Interviewer: The target is profilin from malvids, possibly a single domain of it: MLIAFLFHLFQFKADEITGIMNDFNEPGTLAPTGLYLGGTKYMVIQGEPGAVIRGKKGPGGVTVKKTSMALIIGIYDEPMTPGQCNMIVERLGDYLMEQGL

The starting nanobody, numbered sequentially like the target, is: QVQLQESGGGLVQAGDSLRLSCAASGRTDNIDLMGWFRQAPGKEREFVAASAQGTTYADSVKGRFTISRNNAKNTVYLQMNSLKPEDTAVYYCVALEVLFDPEVYDIPPKLYWGQGTQVTVSS

Predicted complex (target, then binder):
């Protein structure tokens, strides 16, 4: 599975990615414990089961979109809004899926 | 605009190795992913390998092909070992551009394709 962080380079732990993949396979598994990236905890909020996981921390958050070959991850803070991050990440994911990725 | 230039293709025998290169030029600051697809005669284009903050491979090439990337040169490489006649194809380089502008958030992503380099593996 290819990992692509938008906006910023970001260090992550393998178990954090495993947790994300488990939620895509069985939606709802991250909600009780939170979504972790780089040791930072995000509260899981409404996503799209099997396709999009979204997290929030204060004014910032994260959008994770799964494609056939990749996880597209956008981590944002102000001035970017949750909606802007979702649009950019999810549109890229949809575009890649159209290209067979 | 991004331009991609492949090189390193050729005619080899089964079991041989080849190394493909693809250099990106132009507006390269926002290239998030580079990779390779291939298309054999009469078949659909298929994914081979890609590199970003990690690597991924098609099952048919795992263990035989290795992708690497030199970000300073905006160049991606495909080391192809233990080549088989089934690997015969035109190999296309791809690059994904993702632009972000805080004042213009709706900038669509763009996937650029090279012209391809022929790899022929004889039995």
């Amino acid at each position: 599975m290819l990992i692509a962080f938008l906006f910023h380079l970001f260090q992550f732990k393998a178990d954090e990615i495993t947790g994300i993949m488990n939620d895509f396979n069985e939606p709802g598994t991250l909600a009780p414990t939170g979504l972790y990236l780089g040791g930072t905890k995000y509260m899981v909020i409404q996503g799209e089961p099997g396709a999009v996981i979204r997290g929030k921390k204060g004014p910032g958050g994260v959008t994770v979109k799964k494609t056939s070959m990749a996880l597209i991850i956008g981590i944002y803070d102000e001035p970017m809004t949750p909606g802007q991050c979702n649009m950019i990440v999810e549109r890229l994911g949809d575009y890649l899926m159209e290209q067979g990725l | 605009q991004v331009q991609l230039q492949e090189s390193g293709g050729g005619l080899v025998q089964a079991g041989d190795s080849l190394r493909l290169s693809c250099a990106a030029s132009g507006r390269t600051d926002n290239i998030d992913l580079m990779g390779w697809f291939r298309q054999a005669p009469g078949k659909e284009r298929e994914f081979v390998a890609a590199s970003a903050q990690g690597t991924t491979y098609a099952d048919s090439v795992k263990g035989r092909f290795t992708i690497s990337r030199n970000n300073a040169k905006n160049t991606v490489y495909l080391q192809m070992n233990s080549l088989k006649p089934e690997d015969t194809a035109v190999y296309y380089c791809v690059a994904l551009e993702v632009l972000f502008d805080p004042e213009v958030y709706d900038i669509p992503p763009k996937l650029y394709w090279g012209q391809g380099t022929q790899v022929t593996v004889s039995s």

Designer: Every structure and outcome here is a computed prediction; nothing is measured.

Interviewer: The first candidate combines D32A in the binder's CDR1 with L99I in CDR3. Neither original residue touches the target consistently. Do they push affinity up or down?

Designer: Up, in the prediction, so both enter the parent sequence. Neither new residue makes a steady contact either. Removing a charge or changing side-chain branching might help the loops settle, but the contacts don't explain the gain, and neither substitution can take sole credit.

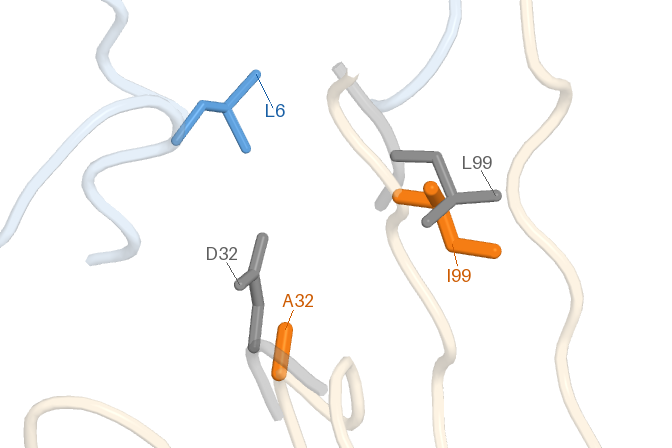
D32A and L99I near target L6, with old side chains gray, new ones orange and target residues blue. In every panel, a dashed line is a polar contact in that particular model; the text counts only contacts that most of the models share.

Interviewer: N30 in CDR1 also has no steady contact. Would N30D help or hurt the interaction?

Designer: Neither, really, as modelled, and the parent sequence stays. D30 makes no lasting contact, so the added charge seems to have nothing on the target to attract or repel.

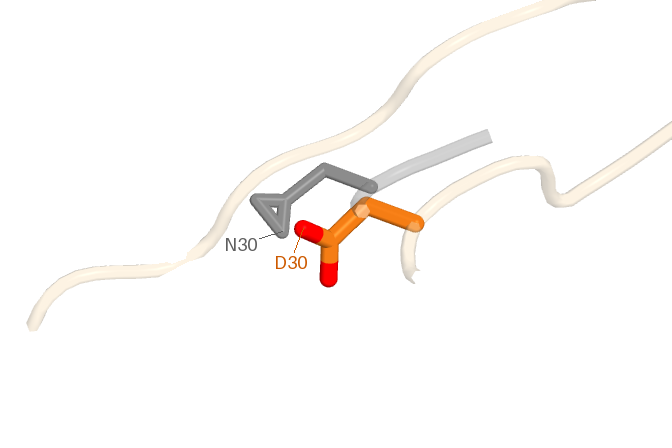
N30D, with no target residue near enough to draw.

Interviewer: Q53 in CDR2 lies against target F5 and L9. Would Q53T make the binder better?

Designer: Probably not; it looks unchanged and isn't kept. The shorter threonine gives up that packing and hydrogen-bonds to the backbone of target I3, which may be a roughly even trade.

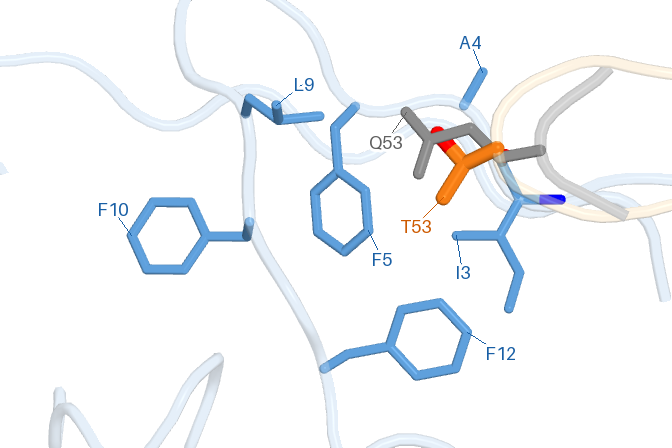
Q53T with target I3, A4, F5, L9, F10 and F12.

Interviewer: S51 in CDR2 only grazes target L2. Does S51K make the association less stable?

Designer: No, predicted stability is about the same, so serine stays. Lysine also just brushes L2, suggesting that its length and charge are accommodated away from the interface.

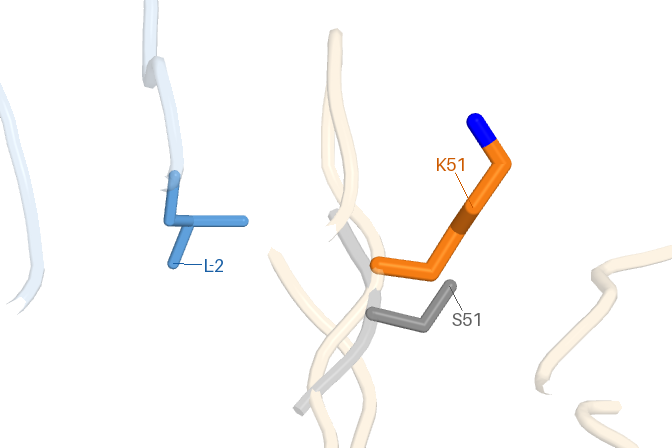
S51K beside target L2.

Interviewer: Y105 in CDR3 rests on the target's Q84, M87 and I88. Does Y105F give better affinity than the parent sequence has?

Designer: No, about equal computed affinity, and it isn't adopted. Phenylalanine meets the same residues, so in this parent sequence the ring appears to be enough without its hydroxyl.

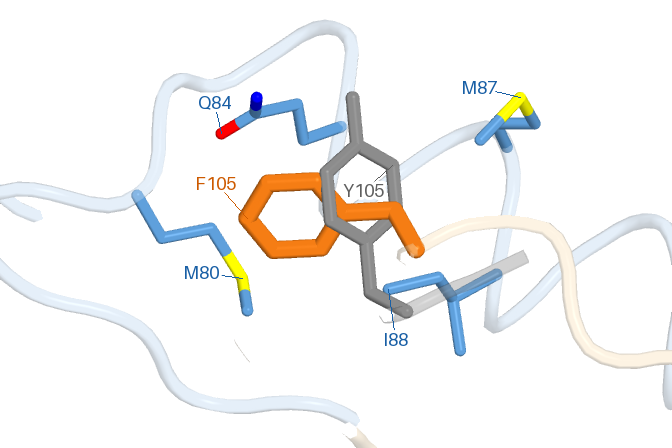
Y105F with target M80, Q84, M87 and I88.

Interviewer: Now take Q53L with L96F. Q53 touches target F5 and L9, while the binder's L96, in CDR3, sits against the target's Y95 and L96. Does binding rise?

Designer: No, predicted binding falls sharply, and both are dropped. There is no reliable pose from which to read contacts. A bulky ring might crowd the target's helix, but this pair can't tell us which substitution is responsible.

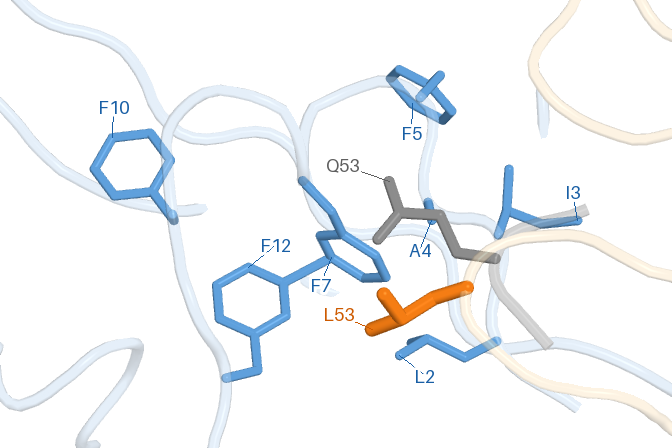
Q53L with target L2, I3, A4, F5, F7, F10 and F12.

Interviewer: T56 in CDR2 contacts target L2, and Y105 contacts Q84, M87 and I88. Which way does T56V together with Y105F move affinity?

Designer: Neither direction, the prediction suggests, so nothing changes. Valine keeps L2 and reaches target M69, while phenylalanine touches M80, Q84 and I88. Both swaps remove a hydroxyl while largely preserving shape, which may be why they are tolerated.

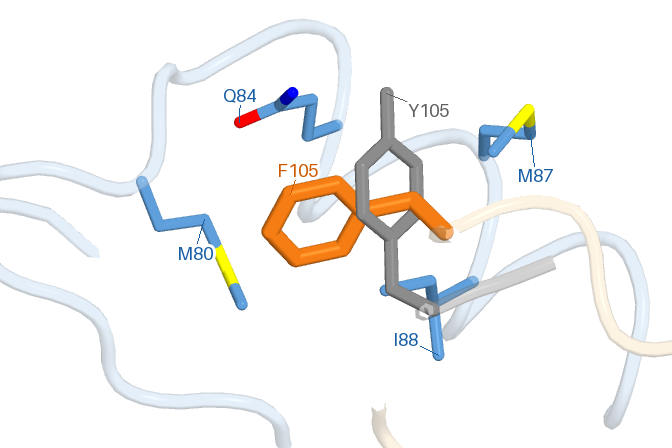
Y105F among target M80, Q84, M87 and I88.

Interviewer: Would L96D help or hurt, given that this binder leucine lies on target Y95 and L96?

Designer: It is predicted to hurt badly, so leucine stays. The complex has no trustworthy arrangement. Aspartate probably pays heavily for shedding water against a hydrophobic patch with no compensating charge.

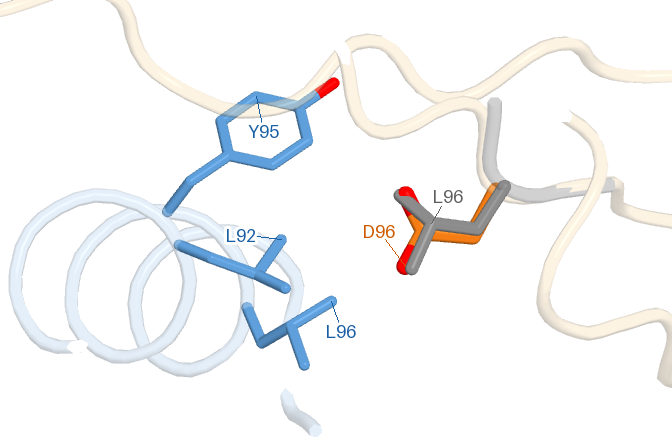
L96D laid onto the earlier design's pose, with target L92, Y95 and L96.

Interviewer: P109 in CDR3 nestles against target L92 and Y95. Would P109V make the binder better?

Designer: Probably not; it looks worse and is set aside. Valine touches the same residues, but contacts shift elsewhere: binder I107 gains target I88, while binder Q53, L96 and V98 lose L9, Y95 and L92, respectively. Proline's ring may be holding the loop in a useful shape.

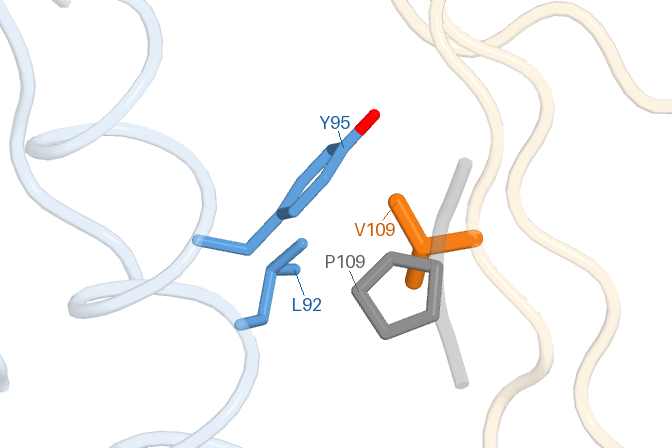
P109V against target L92 and Y95.

Interviewer: Consider P109A with L111K, also in CDR3. Besides the proline's contacts with L92 and Y95, L111 lies against target Y95 and Q99, and its backbone hydrogen-bonds to Y95. Does the pair destabilize the association?

Designer: Yes, the modelled association becomes far less stable, with no dependable pose, and neither is kept. Losing proline's rigidity or putting a charge on a hydrophobic surface could each be responsible.

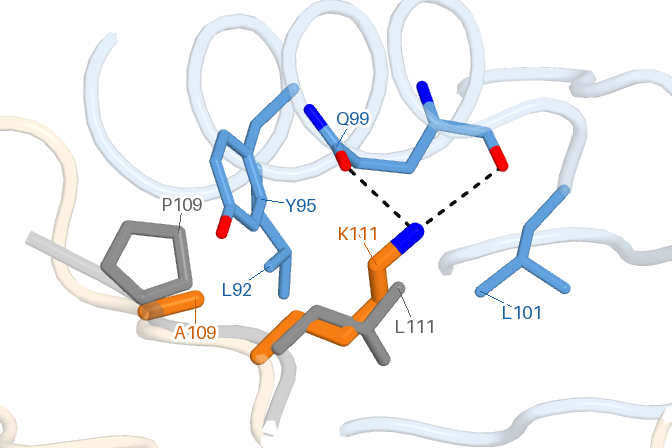
P109A and L111K with target L92, Y95, Q99 and L101.

Interviewer: V104 in CDR3 makes no consistent target contact. Does V104T give better affinity than the parent sequence has?

Designer: Yes, better predicted affinity, and it joins the parent sequence. Threonine makes no steady contact itself, but binder Y105 now touches target M80 and hydrogen-bonds to its backbone, and Q53 trades target L9 for F12. Binder L96 and V98 lose Y95 and L92. A polar residue may suit this position and subtly reposition the loop.

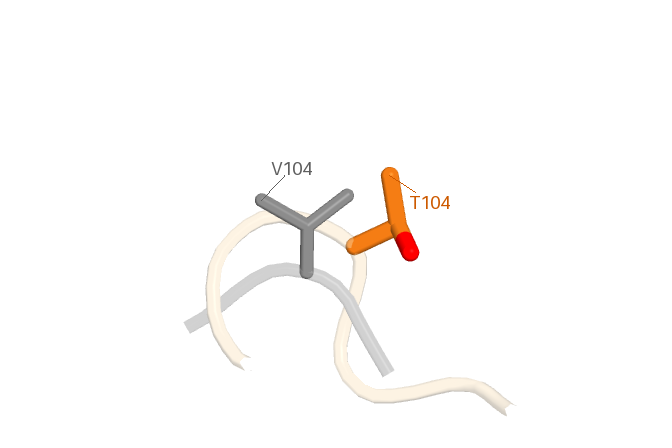
V104T, with no target residue within drawing range.

Interviewer: Q53 now touches target F5 and F12 and shares a backbone hydrogen bond with I3. Does binding rise after Q53L alone?

Designer: No, it falls in the prediction, so glutamine remains. Leucine keeps the backbone bond and touches I3, F5, L9 and F12, so the contacts don't explain the loss. Since threonine was tolerated earlier, the position may prefer a polar side chain despite its greasy neighbours.

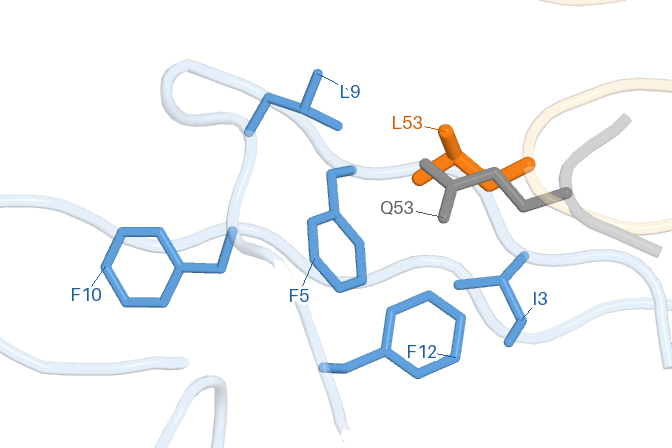
Q53L with target I3, F5, L9, F10 and F12.

Interviewer: K110 in CDR3 only skims target Y95. Does K110G send affinity up or down?

Designer: Up, as computed, and glycine is carried forward. It hardly touches Y95 either; elsewhere, binder Q53 gains packing with target I3 and binder I107 loses F7. Glycine may permit a backbone turn that seats its neighbours P109 and L111 better, or shedding the charge may help.

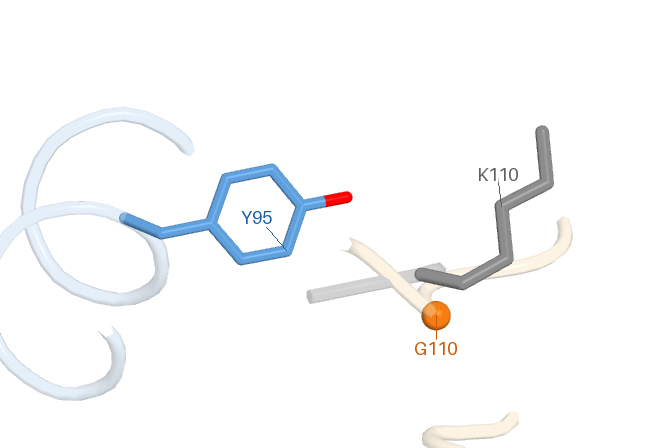
K110G beside target Y95.

Interviewer: Y105 now rests on target M80 and Q84, and G110 grazes Y95. Would Y105F with G110H help or hurt?

Designer: Hurt, and greatly, according to the prediction, so both are discarded. Their own contacts look unchanged, but binder F100 loses target F7, M80 and I88, while binder F37 gains Q99 and P109 gains L92. That suggests CDR3 is disturbed, though the pair doesn't show by which substitution.

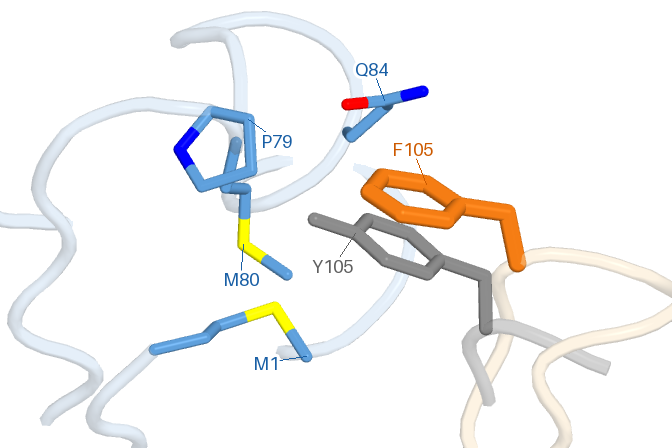
Y105F with target M1, P79, M80 and Q84.

Interviewer: I107 in CDR3 fits against target L6 and I88. Would I107V make the binder better?

Designer: Probably not; it looks worse, and isoleucine stays. Valine retains I88 but loses L6. Being a carbon shorter, it seems unable to bridge the target's N-terminal segment and its helix.

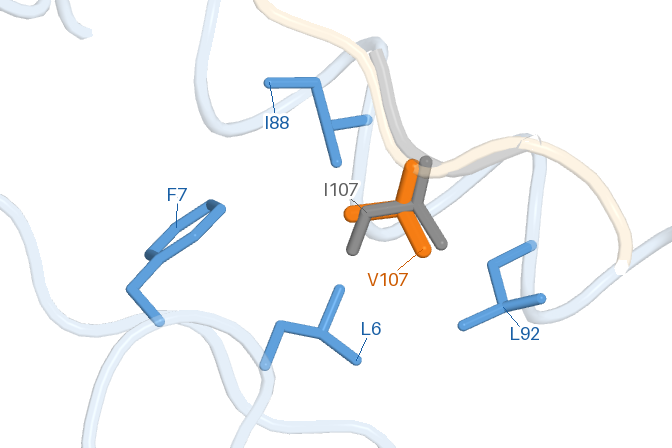
I107V with target L6, F7, I88 and L92.

Interviewer: What about I107P with G110T, replacing that same bridging isoleucine and the glycine beside target Y95? Does the association become less stable?

Designer: Yes, much less stable as modelled, and the parent sequence stands. Neither new residue holds a target contact. Binder P109 moves from Y95 to L92 and A50 loses L2, although binder F37 gains Q99 and L96 gains L92. Both substitutions restrict the backbone, so either could distort the loop.

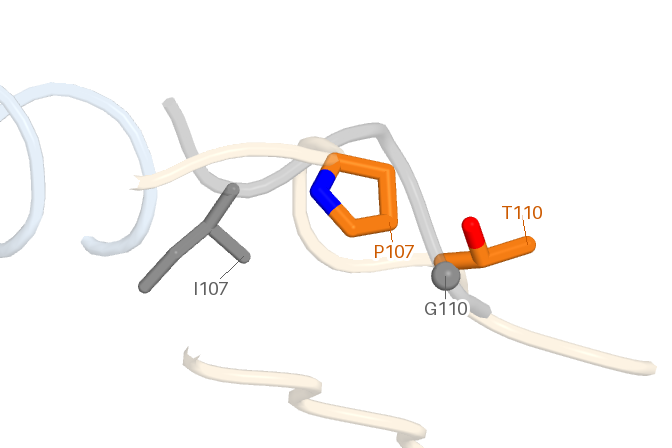
I107P and G110T, with the old binder laid onto the new pose and no target residue near enough to draw.

Interviewer: L111 lies against target Y95, Q99 and L101, with its backbone bonded to Y95. Does L111D give better affinity than the parent sequence has?

Designer: No, far poorer predicted affinity, so it is rejected. Aspartate touches and hydrogen-bonds to Y95 but loses Q99 and L101. The whole binder shifts: its A50 and A52 leave target L2, F47 leaves L101, L33 and F37 meet M69, and W113 meets L101. Leucine probably anchors this end of the interface in a way a short, charged side chain cannot.

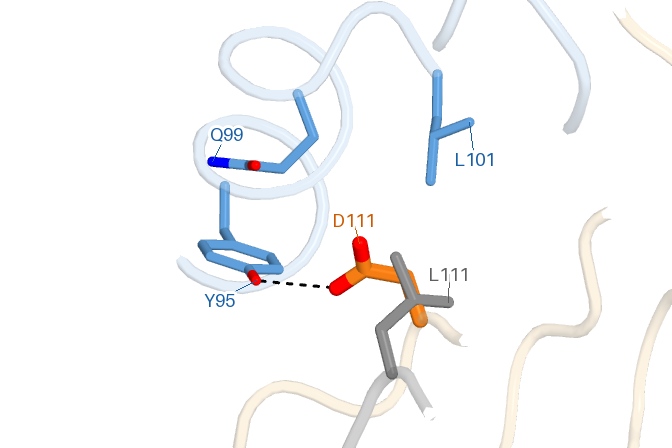
L111D with target Y95, Q99 and L101.

Interviewer: Take Y105F alone in the present parent sequence, where tyrosine touches target M80 and Q84. Does binding rise?

Designer: No, computed binding falls, and tyrosine stays. Phenylalanine keeps both contacts, so they don't explain it. The same substitution was neutral before V104T and K110G, suggesting that the hydroxyl matters only in the altered loop. The drop is smaller than with G110H added, so histidine probably did harm of its own.

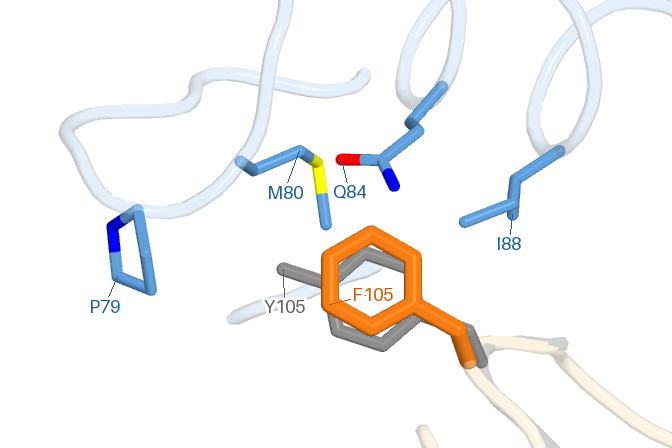
Y105F with target P79, M80, Q84 and I88.

Interviewer: Which design comes out best overall?

Designer: The one carrying D32A, L99I, V104T and K110G: QVQLQESGGGLVQAGDSLRLSCAASGRTDNIALMGWFRQAPGKEREFVAASAQGTTYADSVKGRFTISRNNAKNTVYLQMNSLKPEDTAVYYCVALEVIFDPETYDIPPGLYWGQGTQVTVSS

It is predicted to bind far better than the start, with moderate confidence in the interface. None of those substitutions makes a substantial target contact, so their effect is probably indirect.

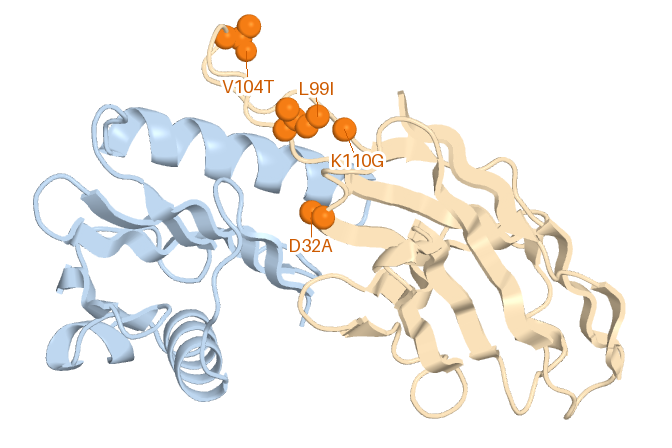
The final complex, with the target pale blue, the binder pale orange and side chains that differ from the start as orange spheres.

Interviewer: What does this target want from a binder?

Designer: The predictions favor hydrophobic coverage of its helical face and N-terminal segment. In the binder, that means leucine at 96 against target L96, isoleucine at 107 spanning L6 and I88, proline at 109 on Y95, and leucine at 111 against Y95, Q99 and L101. Tyrosine is the safer ring at 105, beside M80 and Q84. Binder F100 covers F7, M80 and I88, D106 forms a salt bridge with R91, and framework F37 and F47 cover L101, though none of these was varied.

At the target's N-terminus, binder L33, A50, A52 and T56 surround L2, while Q53 and T55 make backbone hydrogen bonds with I3 and M1. The predictions favor a polar residue at binder position 53, threonine at 104 and glycine at 110. They argue against aspartate at 96 or 111, a shorter side chain at 107, and replacing the proline at 109.